# Fitting a nanobody to an acidic patch on a Rieske protein

This site on a bacterial Rieske domain-containing protein posed a mixed chemical problem. Built largely from loops, it placed acidic side chains and exposed backbone beside small hydrophobic patches. A binder had to cover the greasy parts while offering partners to polar groups that would otherwise bond with water.

The target sequence was: MSRWIKLASSAQVEAGKVKIFEASGRRIALCNSEGLFFAVQDVCSHDDGPLGEGRLCGQEIECPRHGARFDIRSGAATRMPAVVAIQVFKTKVQDGDVLVELEDEAVEA

The starting nanobody (VHH) was: QLQLVESGGGLVQAGGSMRLSCAASRNVTNYHVGWHRQAPGKQRELVAKIYGEYIYYADSVKGRFTISRDNTKNTVYLQMNSLKVEDTAVYYCAALSQRTGLRYWGQGTQVTVSS

Predicted complex (target, then binder):
Amino acid sequence: MSRWIKLASSAQVEAGKVKIFEASGRRIALCNSEGLFFAVQDVCSHDDGPLGEGRLCGQEIECPRHGARFDIRSGAATRMPAVVAIQVFKTKVQDGDVLVELEDEAVEA
Amino acid sequence: QLQLVESGGGLVQAGGSMRLSCAASRNVTNYHVGWHRQAPGKQRELVAKIYGEYIYYADSVKGRFTISRDNTKNTVYLQMNSLKVEDTAVYYCAALSQRTGLRYWGQGTQVTVSS
């Protein structure tokens, strides 16, 4: 099912910045938008580019390769060439740690 | 645990064609399935990807490579035409879950293009 896992200390990502972290087999771009934390997959849906190496533009993350943008709250593609949404993960801050909710794959059979 | 098995690689002359297959152990409709390649001394690069009706090709292969899938066989194909020596690489099938963000890799299949 799902579980909450520490992704990072809240101090590791400054306001207006994004950094890449790995948790439970995922690369996750952790965004700090004006003190609120949002977690998105670190894979641009266009060409698998490393979203977390891009930049945070308000509530959008911009891929460094072709300038695709995605809403960091919903994952929706907001600027071409992106057309497929990216996955977002629920976050919360607990005792100075940013936790992310991750779901395991269903076991086949 | 999703398993991916590549097949179809080998030796081919420049200008020739080859088809790679990626057989998945279960349905991959909810995955971005793609082919990555790694030539000696180079970083691994995405060559082609399919998710639903969305298809991506790297500029270096547009017009020469075609990705497709057979939903009934859980298999994704890469048809490679007009092959060049620079296409020589190990080709890896990869699947990225749209639901969980987990990524799975095959073991790779060698493609060698001789002049």

All structures and binding effects described here were computed, and none was measured. Residues are numbered sequentially along each chain, without an antibody numbering scheme. Each step made one or two swaps in the running best binder and was compared with it.

## Step 1: Arg99 to Tyr and Leu102 to Gln

Swapping Arg99 to Tyr and Leu102 to Gln, both in the CDR3 loop, was predicted to weaken binding greatly. Arg99 had formed salt bridges with target Glu103 and Glu105 and a backbone hydrogen bond to Gln87, while Leu102 had rested against target Gly25 and Arg26. The variant could not be placed reliably. Losing both charge pairing and nonpolar contact was a plausible cause, but neither swap could be singled out.

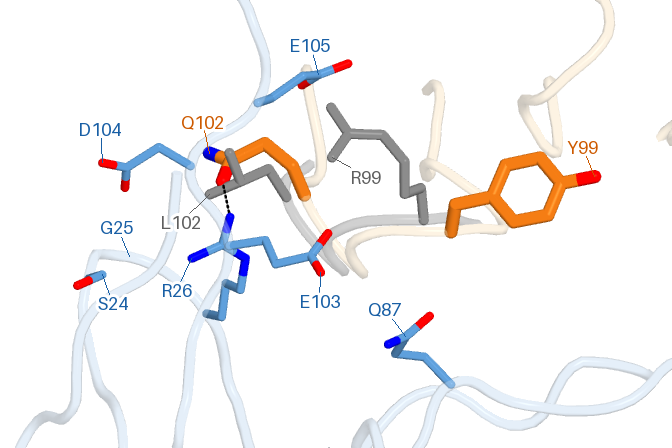
Arg99 to Tyr and Leu102 to Gln, with old side chains in gray, new ones in orange and target residues, including Arg26, Glu103 and Glu105, in blue. Here and below, any dashes link polar atoms that lie close in one sampled model; some don't hold up in repeat predictions, and the text doesn't count them.

## Step 2: Tyr104 to Asn

Changing Tyr104 to Asn in CDR3 left predicted binding about the same. Both side chains only grazed target Glu105, so there was probably little to lose or gain. The starting design remained the running best.

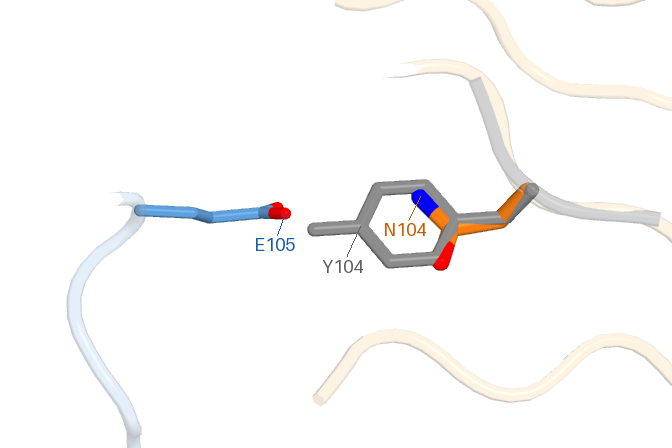
Tyr104 to Asn beside target Glu105.

## Step 3: Tyr56 to Thr and Arg103 to Asn

The pairing of Tyr56 to Thr in CDR2 with Arg103 to Asn in CDR3 was inferior by the score. Tyr56 had lain against target His46 and Asp47. Threonine touched only His46 and hydrogen-bonded to its backbone, while binder Tyr54 lost its own bond there. Position 103 traded a salt bridge with target Asp48 for a backbone-to-backbone bond with Gly25. The new bonds apparently did not repay the losses, and neither swap was kept.

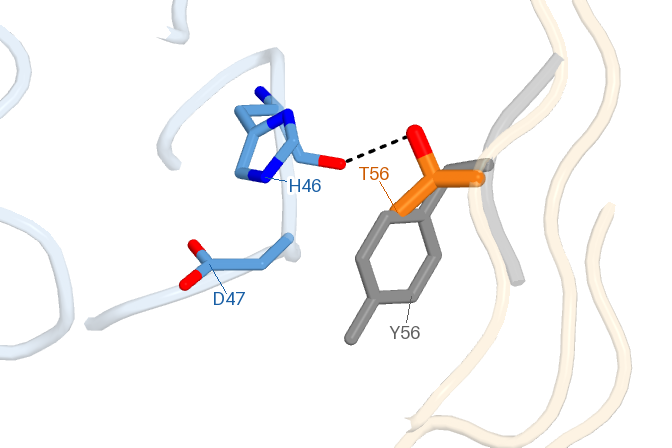
Tyr56 to Thr with target His46 and Asp47.

## Step 4: His32 to Phe

Swapping His32 to Phe in CDR1 was predicted to strengthen binding. Histidine had scarcely reached target Ser45 and Val84, whereas phenylalanine settled against both. A slightly larger, nonpolar ring likely suited the valine's methyl groups and was cheaper to remove from water. Phe32 joined the running best.

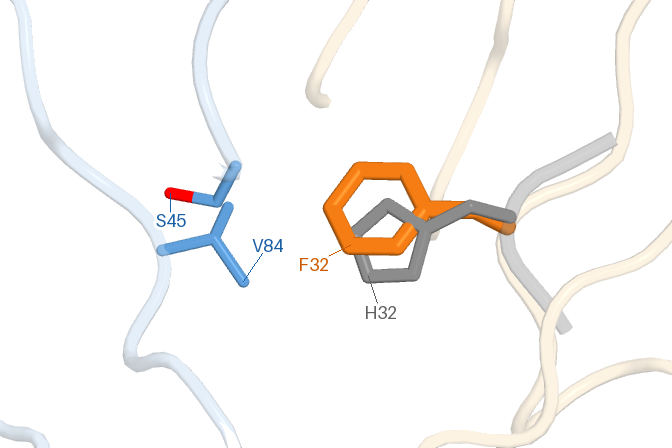
His32 to Phe near target Ser45 and Val84.

## Step 5: Gly101 to Ala

Changing Gly101 to Ala in CDR3 was expected to help. Glycine had made a backbone hydrogen bond to target Gln87, and alanine leaned against that residue instead. Another backbone bond to Gln87 passed from binder Arg99 to Gln98. The added methyl may have filled a small gap or steadied the loop, since alanine permits fewer backbone shapes than glycine. Ala101 was carried forward with Phe32.

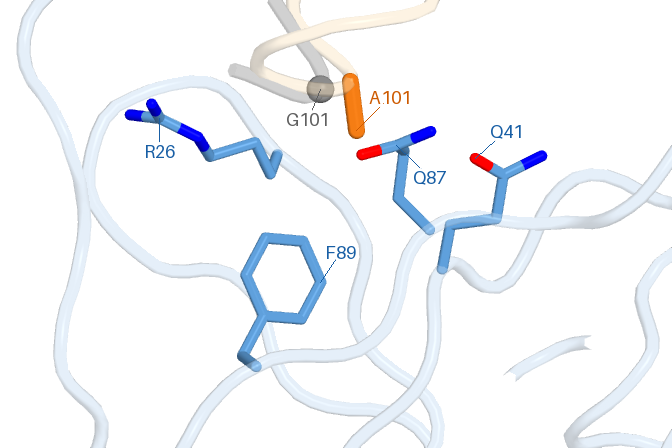
Gly101 to Ala among target Arg26, Gln41, Gln87 and Phe89.

## Step 6: Phe32 to Leu and Arg99 to Trp

Together, Phe32 to Leu and Arg99 to Trp were far inferior by the score and were dropped. Leucine lost the ring's contact with target Val84 and only brushed Ser45. Tryptophan lay against target Val107 and Glu108 and bonded to Gln87 through its backbone, but could not replace arginine's salt bridge to Glu103. Binder Arg26, Tyr31 and Thr100 also lost contacts with target Glu105, with Tyr31 moving to Glu108. Either swap could have driven the decline.

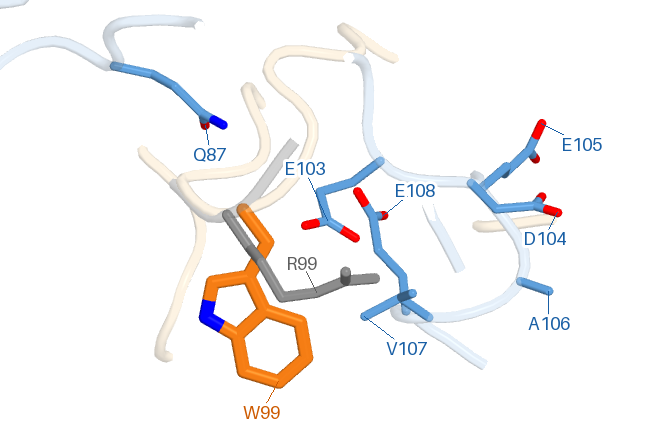
Arg99 to Trp with target Gln87 and the stretch from Glu103 to Glu108.

## Step 7: Leu96 to Pro

Swapping Leu96 to Pro, near the start of CDR3, was expected to hurt badly. Leucine had covered target Val43, and the proline variant gave no dependable model of the complex. Proline restricts the backbone and lacks an amide hydrogen, so it may have distorted the loop. Leu96 stayed.

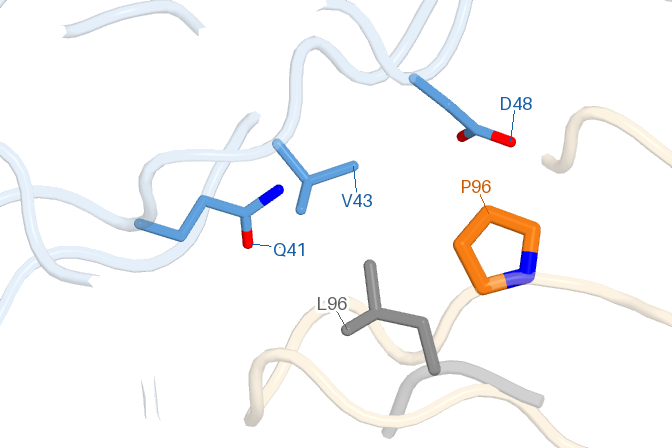
Leu96 to Pro near target Gln41, Val43 and Asp48.

## Step 8: Lys49 to His and Tyr56 to Arg

The CDR2 swaps Lys49 to His and Tyr56 to Arg were predicted to weaken binding sharply. Lysine had hydrogen-bonded to the backbone of target Cys44 and Ser45 and formed a salt bridge with Asp48. Histidine, shorter and usually neutral, kept only the Ser45 bond. Arg56 touched and hydrogen-bonded to target His46 but lost tyrosine's contact with Asp47. Both swaps plausibly loosened the hold on this acidic loop, and neither was retained.

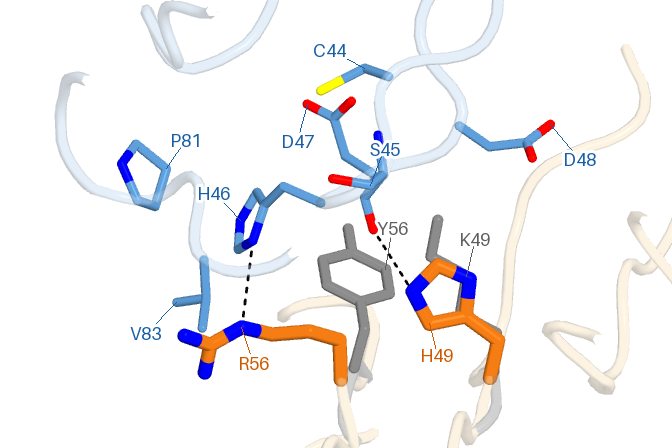
Lys49 to His and Tyr56 to Arg along target Cys44 to Asp48.

## Step 9: Gln98 to Ser and Leu102 to Asn

Combining Gln98 to Ser with Leu102 to Asn gave a design far inferior by the score. Serine hardly met target Gln87, whose hydrogen bond returned to the backbone of binder Arg99. Asparagine gave up leucine's fit against target Gly25 and Arg26 for a hydrogen bond to Arg26 and contact with Glu105. Binder Arg26 and Tyr31 let go of target Glu105, and Tyr54 left Val83. Reduced nonpolar contact may have mattered, and the running best stood.

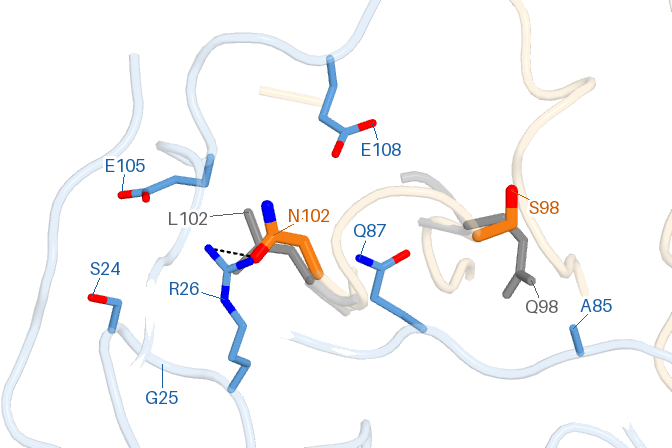
Gln98 to Ser and Leu102 to Asn with target Gly25, Arg26, Gln87 and Glu105.

## Step 10: Leu102 to Glu

Changing Leu102 to Glu was expected to hurt. Glutamate kept contact with target Arg26, lost Gly25 and bonded to the backbone of Glu105, but its negative charge sat close to target Asp104 and Glu105. Repulsion probably outweighed the gains nearby, which included a salt bridge from binder Arg99 to Glu105. Leucine was retained.

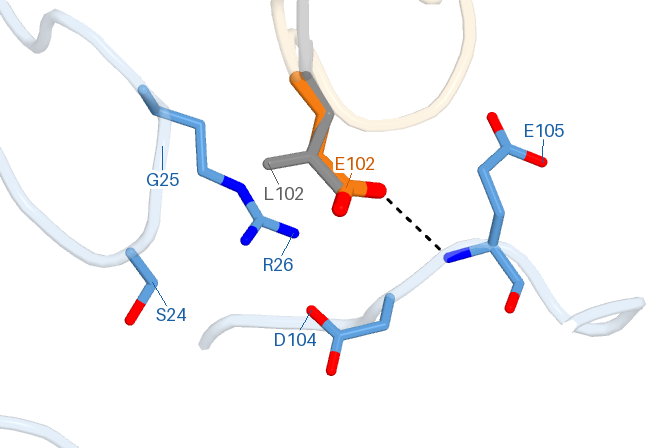
Leu102 to Glu near target Arg26, Asp104 and Glu105.

## Step 11: Lys49 to Thr

Swapping Lys49 to Thr was predicted to weaken binding severely, so lysine stayed. No trustworthy bound arrangement emerged for the variant. Short, uncharged threonine presumably could neither reach the backbone of target Cys44 and Ser45 nor pair with Asp48 as lysine had.

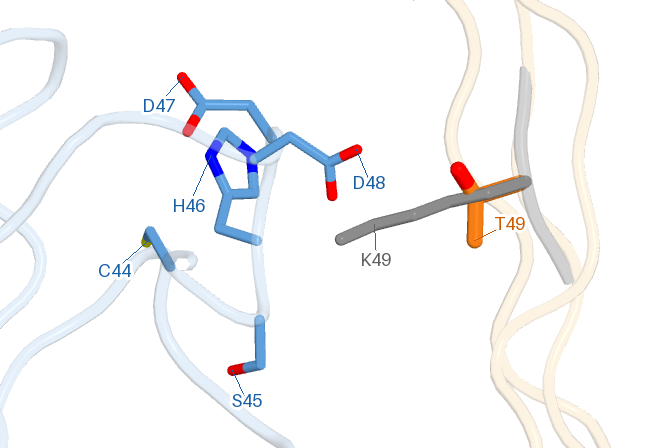
Lys49 to Thr, overlaid on the earlier design's pose, with target Cys44 to Asp48.

## Step 12: Tyr56 to Phe and Thr100 to Tyr

With Tyr56 to Phe and Thr100 to Tyr, the design was roughly level by the score, and the running best was unchanged. Phenylalanine preserved the contacts with target His46 and Asp47, suggesting that the hydroxyl was dispensable. In CDR3, Tyr100 kept the backbone bond to target Arg26 and spread across Glu103, Asp104 and Glu105, but lost threonine's hydrogen bond to Glu105. Gains and losses may have cancelled.

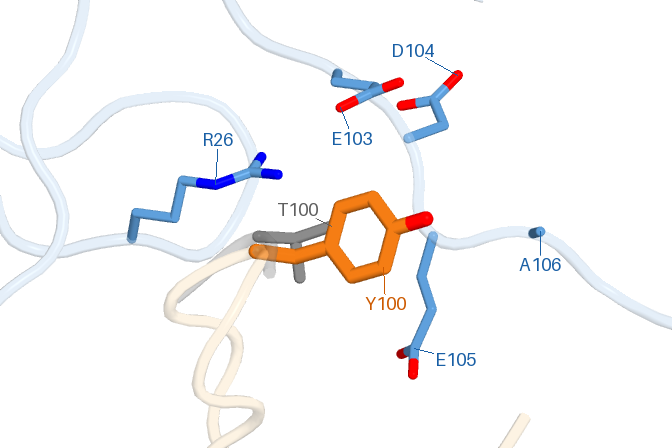
Thr100 to Tyr with target Arg26 and Glu103 to Ala106.

## Step 13: Leu96 to Phe and Gln98 to Val

Combining Leu96 to Phe with Gln98 to Val gave a design superior by the score. Phenylalanine kept leucine's contact with target Val43 and extended to Gln41. Valine only skimmed target Gln87, which bonded to the backbone of binder Arg99 in place of Gln98. Binder Arg26 and Tyr31 lost their links to target Glu105, and Thr100 shifted toward Glu108. The ring's broader coverage was a plausible source of the gain, though neither swap was tested alone. Both entered the running best.

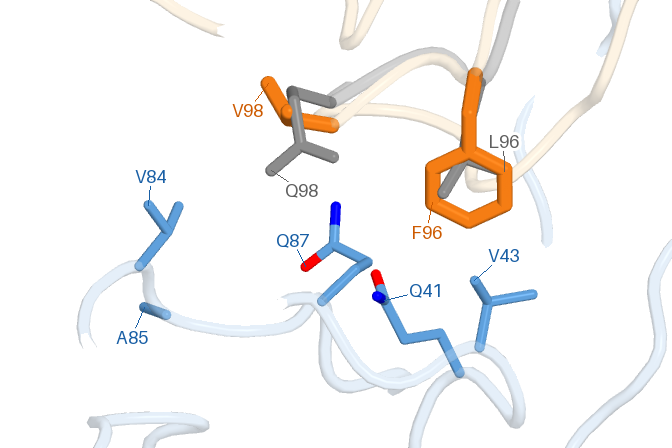
Leu96 to Phe and Gln98 to Val with target Gln41, Val43 and Gln87.

## Step 14: Lys49 to Thr

Applied to the updated running best, Lys49 to Thr was again expected to hurt greatly and was discarded. Lysine had still been holding target Cys44, Ser45 and Asp48, and without it the binder's placement was uncertain. The revised CDR3 evidently could not compensate.

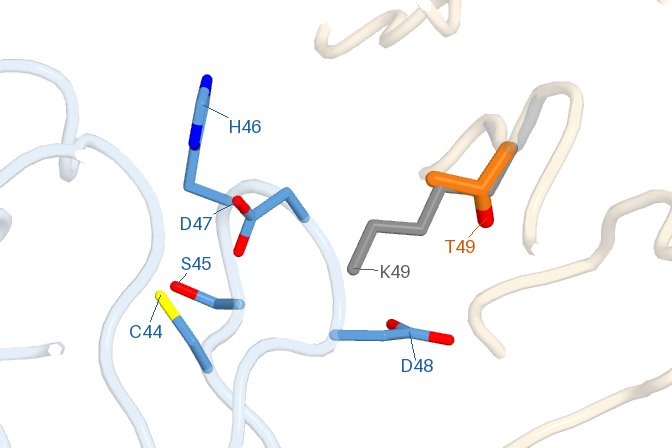
Lys49 to Thr, superimposed on the earlier design's pose, near target Cys44, Ser45 and Asp48.

## Step 15: Tyr56 to Thr

On its own, Tyr56 to Thr was predicted to weaken binding. As in step 3, threonine lost contact with target Asp47 and took over binder Tyr54's bond to the His46 backbone. A new hydrogen bond from binder His36 to target Asp48 did not rescue the design. The ring's broad surface seemed to be what mattered, and Tyr56 remained.

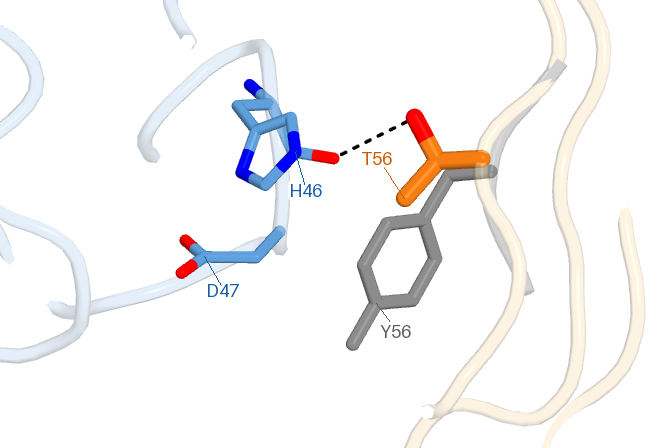
Tyr56 to Thr beside target His46 and Asp47.

## Step 16: Phe32 to His

Returning Phe32 to His was far inferior by the score. Histidine still met target Val84 but no longer Ser45. Although binder His36 gained a bond to target Asp48 and Ala101 reached Phe89, the result supported the inference from step 4 that this spot preferred a nonpolar ring. Phe32 was kept.

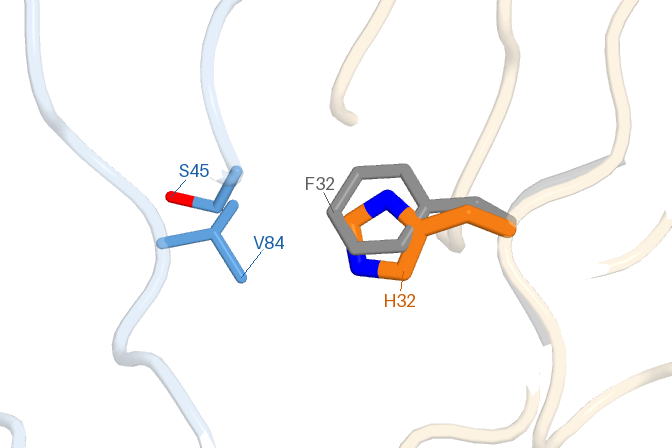
Phe32 to His with target Ser45 and Val84.

## Step 17: Lys49 to Met

Swapping Lys49 to Met was predicted to weaken binding by a wide margin and was not adopted. Methionine rested against target Asp47 but made neither the bonds to the Cys44 and Ser45 backbone nor the salt bridge to Asp48. Binder Arg99 also lost its links to target Gln87 and Glu108. Because methionine is also long and flexible, the result pointed to lysine's charged tip as the important feature.

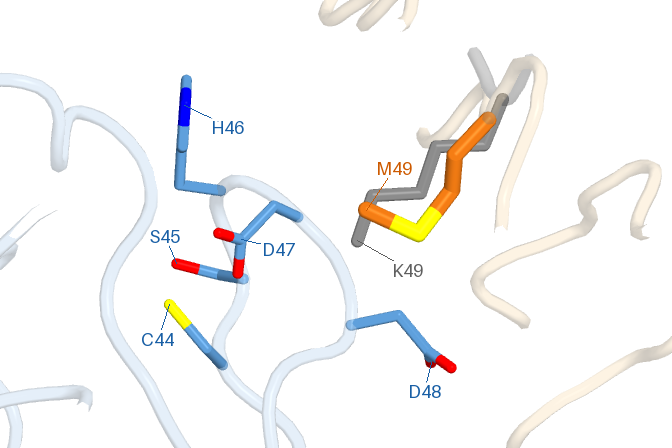
Lys49 to Met along target Cys44 to Asp48.

## The resulting design

The overall best came from step 13 and carried His32 to Phe, Leu96 to Phe, Gln98 to Val and Gly101 to Ala. It was far superior to the start by the score, and its interface was modelled with confidence.

Its sequence was: QLQLVESGGGLVQAGGSMRLSCAASRNVTNYFVGWHRQAPGKQRELVAKIYGEYIYYADSVKGRFTISRDNTKNTVYLQMNSLKVEDTAVYYCAAFSVRTALRYWGQGTQVTVSS

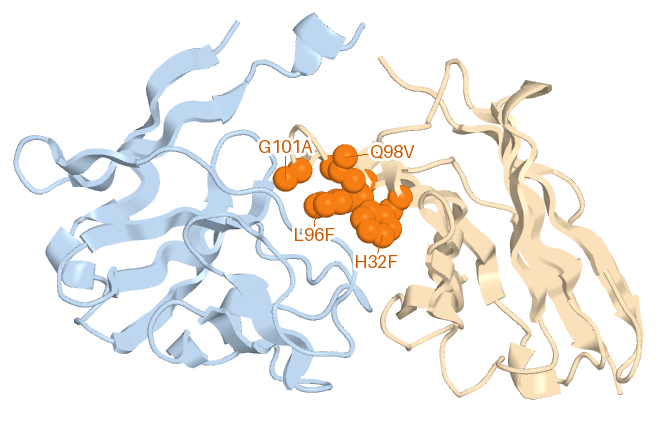
The whole final complex, with the target in pale blue, the binder in pale orange and side chains that differ from the start as orange spheres.

## What this target wanted from a binder

The predictions most consistently favored lysine at binder position 49, where one ammonium group served both the target's backbone and Asp48. They also favored aromatic surfaces: Phe32 against target Ser45 and Val84, and a ring at 56 against His46 and Asp47. Phe96, covering target Gln41 and Val43, was favored in company with Val98.

Elsewhere in CDR3, the predictions preferred alanine to glycine at 101 and leucine to glutamate at 102. Arg99 suited the target's glutamates, though it was only replaced in paired swaps, while position 104 tolerated a smaller polar residue.

The changes to avoid, by these predictions, were removing the charge at 49, giving up the hydrophobic rings at 32 or 56, putting proline at 96 and bringing a negative charge near target Asp104 and Glu105.